The target is an LLM class flavin-dependent oxidoreductase from Kribbella solani, possibly a single domain of it.

Target sequence: MSSRPVELTHLSTTLVGKDHRAVEQLVQGLRPRNANPATYAAAVNAGTVDDQIRRFRELSEAGVAEVMISLPDLETLDSVAEVISAFRM

Starting binder: QSPKFRFRFIKTDKNGNQVSKRIPANPDDEDEDEFIATGKDPKATRKLAKKFLKKIRKLKKKLSQ

This is the structural model for those sequences.
Amino acid sequence: MSSRPVELTHLSTTLVGKDHRAVEQLVQGLRPRNANPATYAAAVNAGTVDDQIRRFRELSEAGVAEVMISLPDLETLDSVAEVISAFRM
Amino acid sequence: QSPKFRFRFIKTDKNGNQVSKRIPANPDDEDEDEFIATGKDPKATRKLAKKFLKKIRKLKKKLSQ
């Protein structure tokens, strides 16, 4: 009987915008009425493309092999592609 | 050397219907290409899947450049 290596997988809600203004607009537009803005932004890991690249690099350095990206909004996938491109070079 | 790791995308709607798609590390590796859809409302889940997969196809095209 062989054992398989355990692959570290990280679930990350990810709200990404091209710059800080876009991120703020996304947070304001998606936030539930009764949620604190800063708390919601933290819960969805709101950040710019550069913020997300840094965050995902830290996960990779910690040994994460796969990131499961939960998308609050499908319309941000273009910015997510930019983040992912940093890891396919 | 650059780290290389894989991505899976998940979208859940307000009613708990969920779609998930893995992006293979090697685009030609069909065994790693996985799509899962679950939910209590089959019509809503299929609608979510259609919209989701359309966006995923655009993402995969951009990554292929």
């Amino acid at each position: 009987m062989s054992s398989r290596p355990v692959e570290l997988t990280h679930l990350s809600t990810t709200l990404v915008g091209k710059d800080h203004r876009a991120v703020e607009q996304l947070v304001q537009g998606l936030r539930p009425r009764n949620a604190n803005p800063a708390t919601y932004a933290a819960a969805v890991n709101a950040g710019t493309v550069d913020d997300q690249i840094r965050r995902f690099r830290e996960l990779s350095e910690a040994g994460v092999a796969e990131v499961m990206i939960s998308l609050p909004d499908l319309e941000t996938l273009d910015s997510v592609a930019e983040v992912i491109s940093a890891f396919r070079m | 050397q650059s780290p290389k790791f894989r991505f899976r995308f998940i979208k859940t709607d307000k009613n708990g219907n969920q779609v998930s798609k893995r992006i293979p590390a090697n685009p030609d590796d069909e065994d790693e290409d996985e799509f899962i859809a679950t939910g209590k409302d089959p019509k809503a889940t299929r609608k979510l899947a259609k919209k989701f997969l359309k966006k995923i196809r655009k993402l995969k095209k951009k990554l292929s450049q």

All structures and binding outcomes here are computed predictions, and none comes from an experiment.

## Mutant 1: Arg22→Gly + Pro27→Val + Lys55→Glu

In the binder, Arg22 forms a salt bridge with the target's Glu66, Pro27 grazes its Arg88, and helical Lys55 pairs with its Glu75 while resting on Leu77.

Following these mutations, the predicted complex is far less stable, and the starting design stays. No reliable pose emerges. Giving up both salt bridges, and facing the target's Glu75 with a like charge, is a plausible cause.

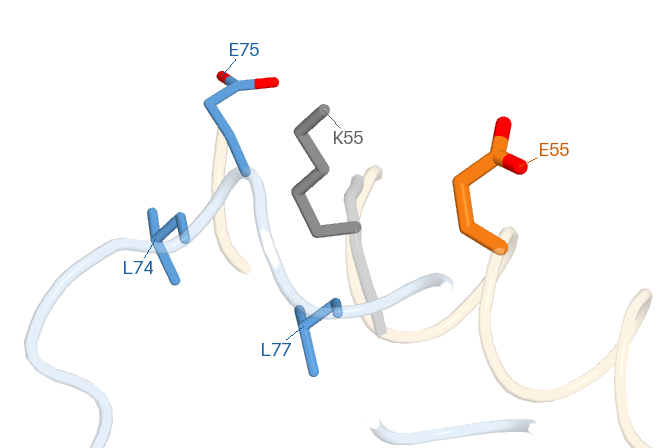
Lys55→Glu, overlaid on the earlier pose, with the old side chain gray, the new one orange and target Leu74, Glu75 and Leu77 blue. Only one of the repeated predictions is pictured each time, with dashes for its possible hydrogen bonds; the discussion ignores those that don't recur across predictions.

## Mutant 2: Lys4→Ser + Pro27→Gln

Both are binder loop positions. Lys4 has no lasting target contact, and Pro27 only brushes the target's Arg88.

In terms of predicted binding, the pair is neither a gain nor a loss, and is not kept. Ser4 skims the target's Ala65 and Gln27 its Arg88, so probably little is at stake.

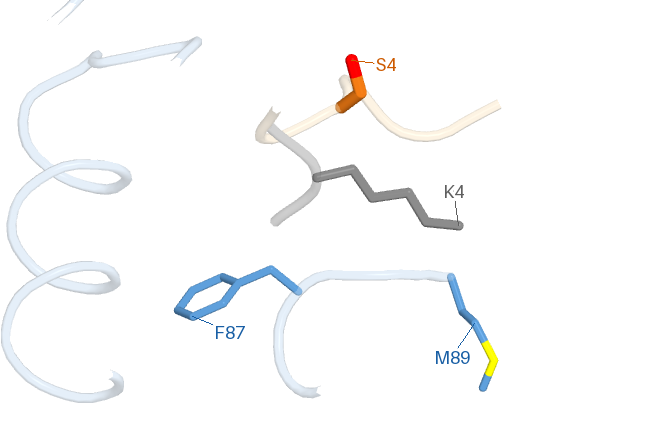
Lys4→Ser with target Phe87 and Met89.

## Mutant 3: Arg6→Glu + Phe7→Leu

These sit in the binder's first strand, which pairs with a target strand. Arg6 makes backbone hydrogen bonds to the target's Ala65 and Val67 and a salt bridge to Glu7. Phe7 nestles among the target's Phe56, Val67, Ile69, Ile84 and Phe87.

As long as these mutations are included, the binder is expected to badly underperform the best design so far, so they are dropped. The model finds no convincing placement. Charge repulsion and a poorly filled hydrophobic pocket could both contribute.

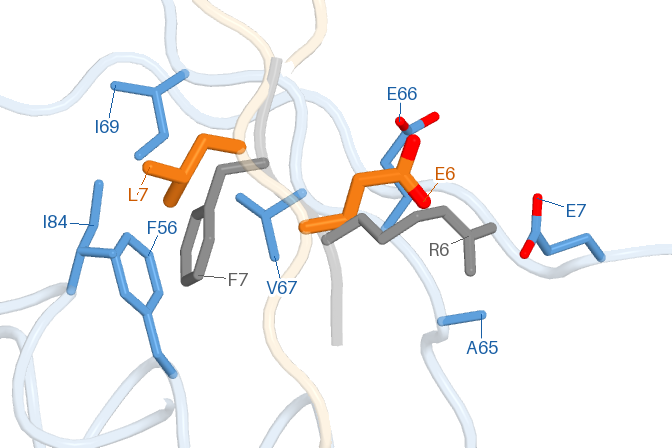
Arg6→Glu + Phe7→Leu, overlaid on the earlier pose, with target Glu7, Phe56, Val67 and Ile69.

## Mutant 4: Leu59→Ile

Leu59, in the binder's helix, leans on the target's Ala81.

Carrying this mutation, the binder is predicted to attach about as firmly as before, and leucine stays. Ile59 touches the target's Leu77 and Ala81, and binder Arg8 gains a salt bridge to Glu66. Binder Ile10 and Lys11 lose contacts around the target's Leu71, perhaps cancelling those gains.

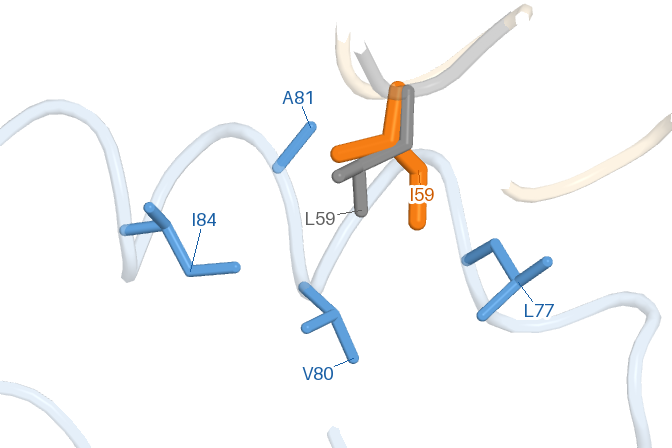
Leu59→Ile with target Leu77, Val80, Ala81 and Ile84.

## Mutant 5: Ile23→Ala + Leu63→Phe

Ile23, in the binder's second strand, scarcely reaches the target's Arg88. Leu63, near the helix end, lies against the target's Ile84 and Arg88.

For this pair, the model expects binding to fall sharply, and neither is kept. With no trustworthy pose, the cause is uncertain. Leucine's shape may matter here, or alanine may loosen the binder's own fold.

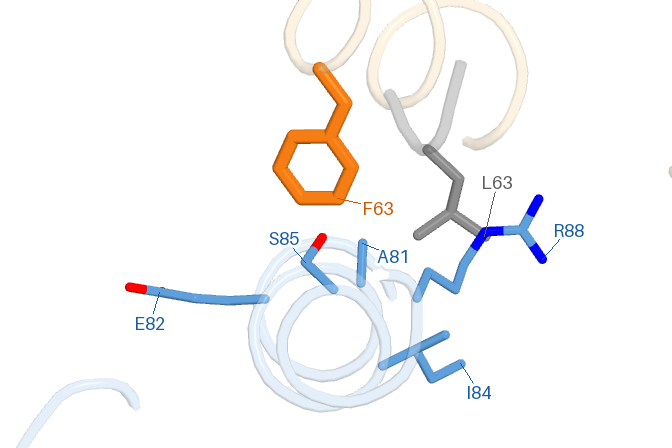
Leu63→Phe, overlaid on the earlier pose, with target Ala81, Ile84 and Arg88.

## Mutant 6: Arg6→Gln + Phe9→His + Leu63→Met

The binder's Arg6 pairs with the target's Glu7, and its Leu63 meets Ile84 and Arg88. Phe9, on the first strand, covers the target's Ile69, Leu71, Leu77, Val80 and Ile84.

Owing to these mutations, the modelled complex weakens greatly, and they are discarded. No dependable pose remains. Polar histidine likely suits that greasy patch poorly, and glutamine cannot form a salt bridge.

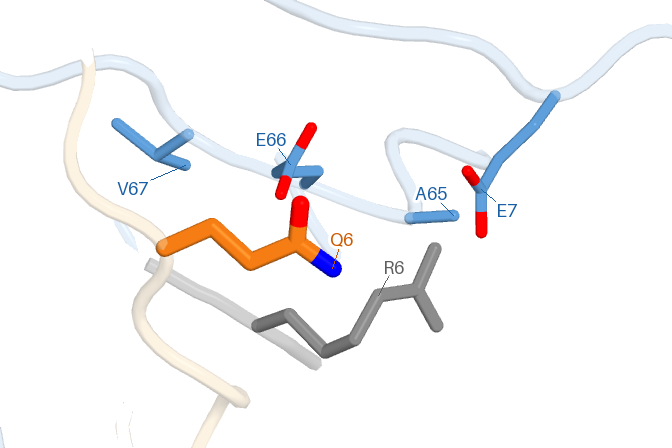
Arg6→Gln, overlaid on the earlier pose, with target Glu7, Ala65, Glu66 and Val67.

## Mutant 7: Phe7→Ser + Phe52→Trp

Binder Phe7 fills the pocket by the target's Phe56 and Phe87, while helical Phe52 rests on the target's Leu74.

Following these mutations, the predicted complex is much less stable, so the starting design stands. The binder has no clear docking position. Small, polar serine would leave the pocket largely empty, though tryptophan's bulk may also matter.

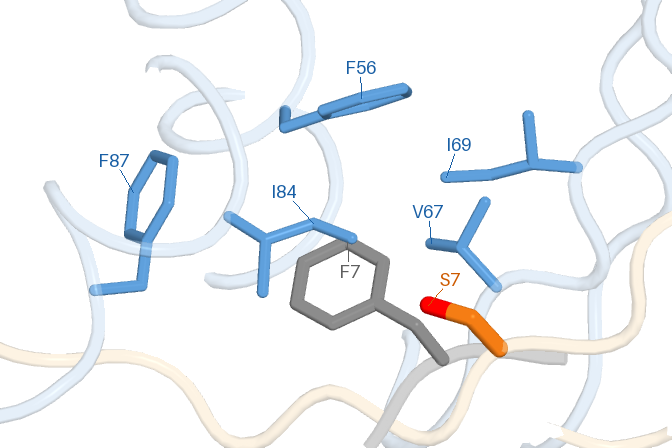
Phe7→Ser with target Phe56, Val67, Ile69, Ile84 and Phe87.

## Mutant 8: Phe5→Met

Phe5, just before the binder's first strand, contacts the target's Phe56, Ser60, Ala65, Val67 and Phe87.

In terms of predicted binding, Phe5→Met is an improvement, and this becomes the best design so far. Met5 keeps the target's Ser60, Val67 and Phe87, trading Phe56 and Ala65 for Val64. Its flexible, unbranched chain may settle here more easily than a rigid ring.

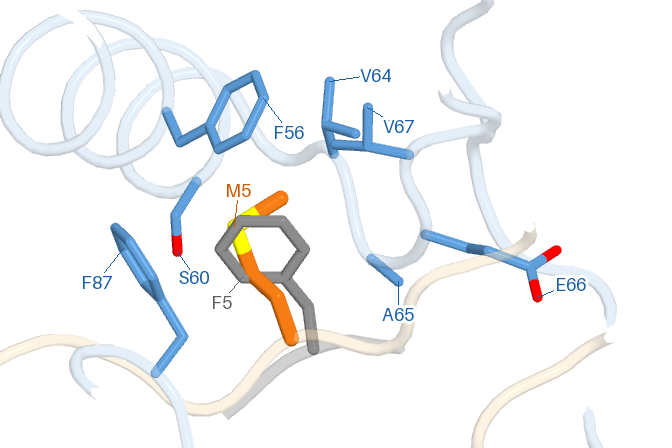
Phe5→Met with target Phe56, Ser60, Val64, Val67 and Phe87.

## Mutant 9: Ile10→Thr + Pro27→Phe + Leu59→Ile

Binder Ile10 lies on the target's Met68 and makes backbone hydrogen bonds to Ile69 and Leu71. Pro27 grazes the target's Arg88, and Leu59 now touches its Leu77, Ala81 and Ile84.

With these included, the binder is expected to underperform the best design so far, and they are dropped. Thr10 keeps the backbone bonds but swaps the target's Met68 for Ser70. Phe27 settles on the target's Arg88, which binder Leu63 releases, and Ile59 exchanges Ile84 for Asp78. Lost hydrophobic contact is a likely cost.

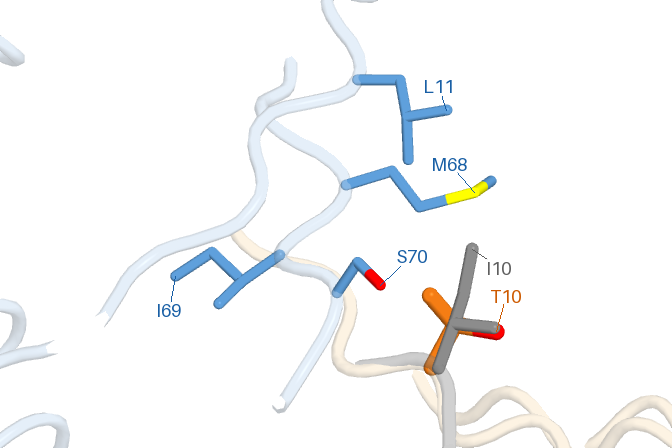
Ile10→Thr with target Leu11, Met68, Ile69 and Ser70.

## Mutant 10: Ser2→Asn + Phe9→Leu

Ser2, in the binder's N-terminal loop, has no stable partner. Phe9 spans the target's hydrophobic patch from Ile69 to Ile84.

Carrying both mutations, the binder is predicted to attach more firmly, and both are kept. Asn2 hydrogen-bonds to the target's Arg57 and the backbone of Ala86, and rests on Phe87. Leu9 remains hydrophobic but holds only the target's Ile69. The new terminal anchor may explain the gain, although neither mutation is tested alone.

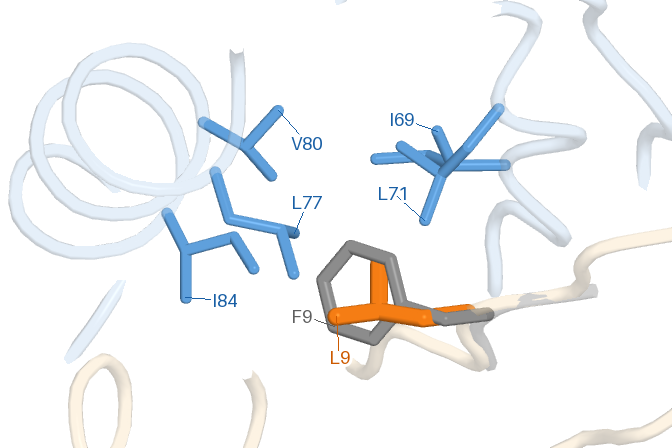
Phe9→Leu with target Ile69, Leu71, Leu77, Val80 and Ile84.

## Mutant 11: Asn15→Asp + Lys21→Tyr + Asp33→Tyr

Binder Asn15 and Asp33 lie in loops and Lys21 in the second strand. None touches the target consistently.

For this trio, the model expects binding to rise, giving a new best design so far. Asp15 and Tyr21 still make no lasting contact, but Tyr33 hydrogen-bonds to the target's Arg88. Binder Lys4 and Ala25 engage the target's Met89, and Arg6 adds a salt bridge to Glu66. A better grip on the target's tail may be what helps.

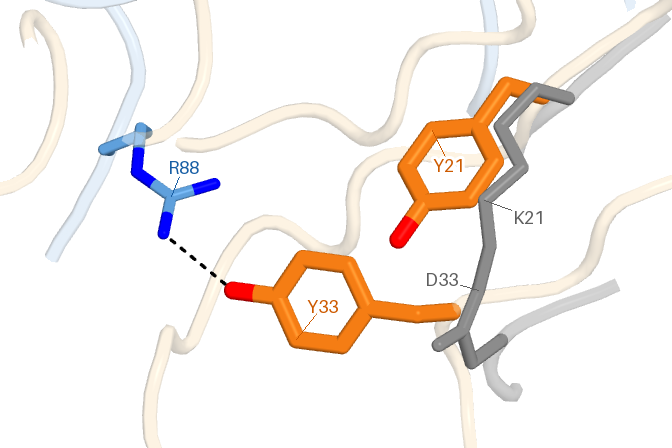
Lys21→Tyr + Asp33→Tyr with target Arg88.

## Mutant 12: Asn2→Lys + Phe7→Ile + Lys55→Met

The binder's Asn2 bonds to the target's Arg57 and Ala86, Phe7 occupies the hydrophobic pocket, and Lys55 pairs with the target's Glu75.

Owing to these mutations, the modelled complex weakens, and none is kept. Lys2 loses those hydrogen bonds, Ile7 misses the target's Phe56 and Val67, and Met55 shifts to its Leu71, Asp73 and Leu74 without a salt bridge. Any of these losses could contribute.

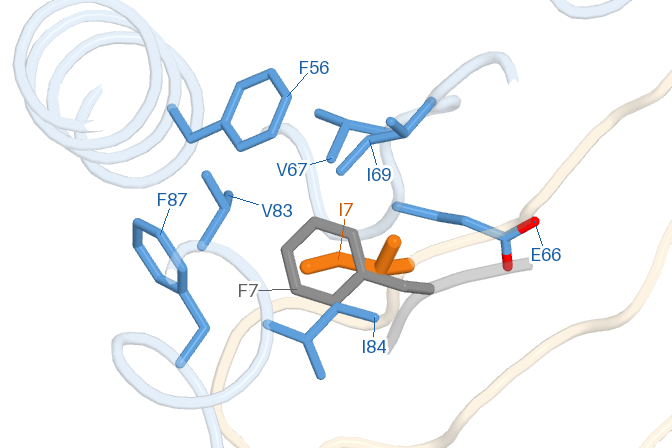
Phe7→Ile with target Phe56, Val67, Ile69, Ile84 and Phe87.

## Mutant 13: Met5→Leu + Arg8→Ile + Asn26→Asp

Binder Met5 now touches the target's Phe56, Ser60, Val67 and Phe87. Arg8 joins the strand pairing and lies on the target's Met68, while loop residue Asn26 meets its Met89.

Following these mutations, the predicted complex is less stable, so they are set aside. Ile8 preserves the pairing, but Leu5 gives up the target's Phe56 and Val67 for Ala65, and Asp26 leaves Met89. Branched leucine may lack methionine's reach.

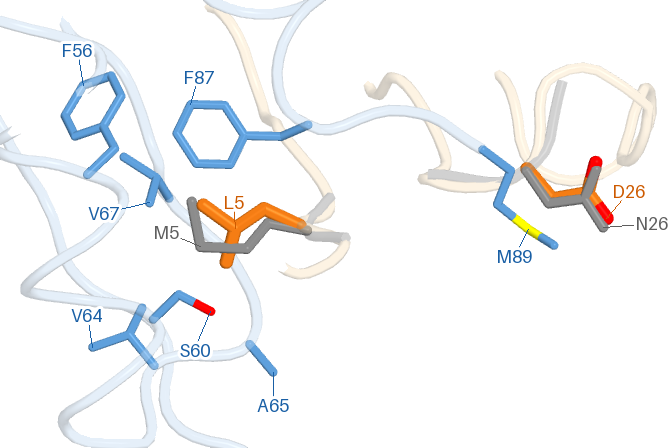
Met5→Leu + Asn26→Asp with target Phe56, Val67, Phe87 and Met89.

## Mutant 14: Phe7→Lys + Leu59→Ala

The binder's Phe7 sits in the pocket, and its Leu59 rests on the target's Leu77 and Ala81.

In terms of predicted binding, the pair is a step backward and is not adopted. Lys7 keeps most pocket contacts but loses the target's Phe56, and a charge is probably costly there. Ala59 only skims the target, and binder Asn2 comes loose.

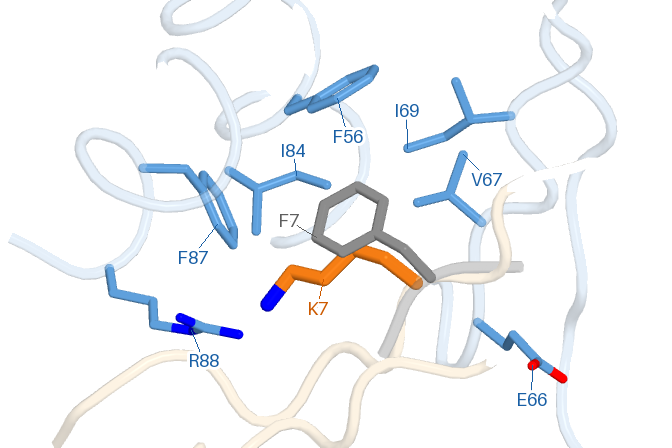
Phe7→Lys with target Phe56, Val67, Ile69, Ile84 and Phe87.

## Mutant 15: Arg6→Trp + Arg8→Leu

Both binder arginines take part in the strand pairing. Arg6 also forms salt bridges with the target's Glu7 and Glu66, and Arg8 lies on its Met68.

With these included, the binder is expected to trail the best design so far, so both arginines stay. The backbone bonds survive, and both new side chains touch the target's Glu66. However, Arg6's salt bridges and Asn2's hydrogen bonds vanish. This acidic spot seems to prefer positive charge.

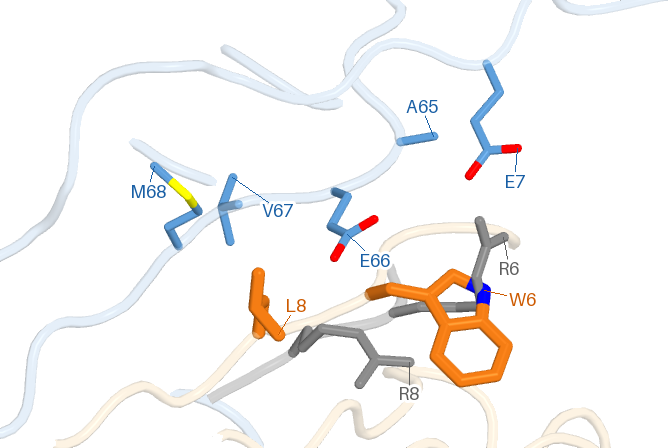
Arg6→Trp + Arg8→Leu with target Glu7, Glu66 and Met68.

## Mutant 16: Phe7→Tyr + Tyr33→Ile

Binder Phe7 fills the hydrophobic pocket, and Tyr33 hydrogen-bonds to the target's Arg88.

Carrying these mutations, the binder is predicted to attach far less firmly, and they are dropped. Tyr7 loses the target's Ile69 and Phe87, Ile33 finds no partner, and the binder's N-terminal loop loosens. The pocket may have no place for a hydroxyl, though the lost Arg88 bond could matter too.

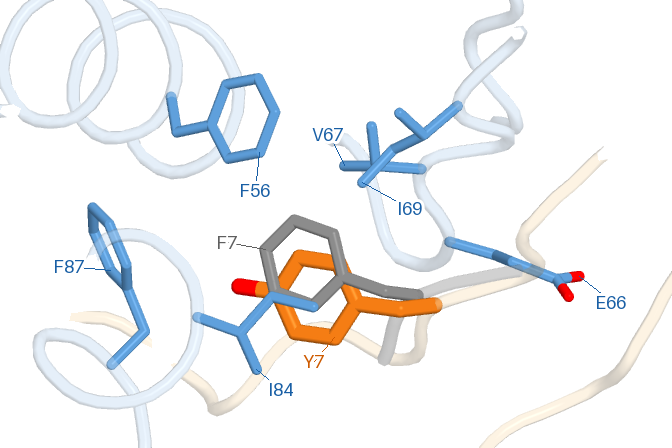
Phe7→Tyr with target Phe56, Val67, Ile69, Ile84 and Phe87.

## Mutant 17: Ile10→Glu + Phe52→Asn + Lys55→Trp

The binder's Ile10 lies on the target's Met68, Phe52 on its Leu74, and Lys55 pairs with its Glu75.

For this set, the model expects binding to fall steeply, and none is kept. Glu10 retains its contacts and adds a hydrogen bond to the target's Thr13. Asn52 moves to the target's Leu71, and Trp55 to Pro72, Asp73 and Leu74. Losing the helix's aromatic contact and salt bridge may outweigh these additions.

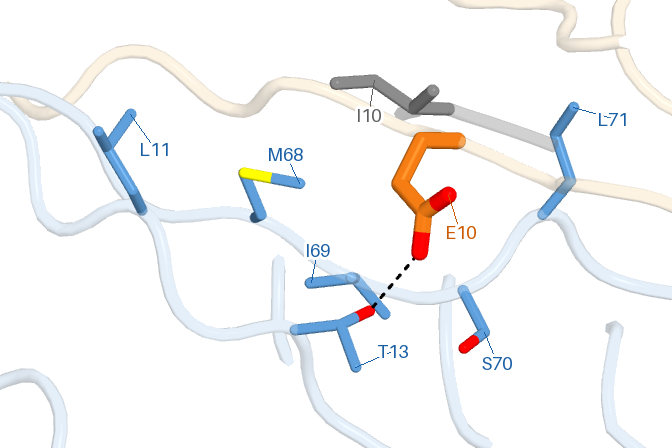
Ile10→Glu with target Thr13, Met68, Ile69 and Leu71.

## What the target wants

The best design overall is mutant 11, carrying Ser2→Asn + Phe5→Met + Phe9→Leu + Asn15→Asp + Lys21→Tyr + Asp33→Tyr. It is predicted to bind far better than the starting design, with a confidently modelled interface.

Final binder: QNPKMRFRLIKTDKDGNQVSYRIPANPDDEDEYEFIATGKDPKATRKLAKKFLKKIRKLKKKLSQ

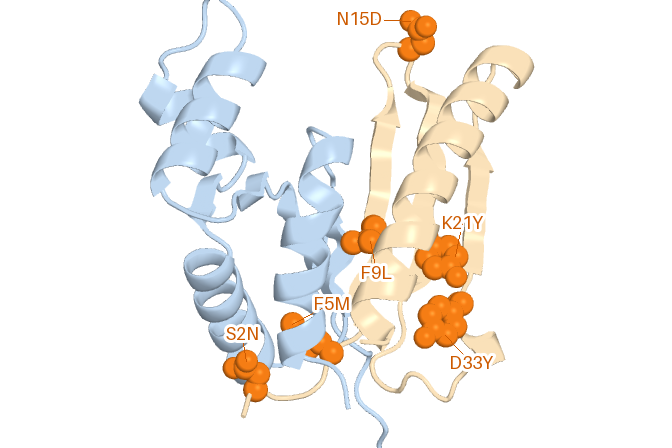
The whole final complex, target pale blue and binder pale orange, with side chains that differ from the start as orange spheres.

The predictions favor a binder whose residues 6 to 10 pair, backbone to backbone, with the target's Ala65 to Leu71. Along that stretch they favor flexible methionine at binder position 5, arginine at 6 beside the target's Glu7 and Glu66, phenylalanine at 7 in the pocket, and hydrophobic side chains at 9 and 10. Every mutant replacing Arg6 or Phe7 fares worse, although each carries other mutations too.

On the binder's helix, the predictions favor keeping Phe52 on the target's Leu74, Lys55 beside Glu75, and leucines at 59 and 63 against the surface from Leu77 to Arg88, with isoleucine tolerable at 59. At the edges they favor hydrogen-bonding side chains, with Asn2 reaching the target's Arg57 and Tyr33 its Arg88. They argue against removing or reversing the positive charges at binder positions 6 and 55, and against putting smaller, polar or charged side chains into the Phe7 pocket.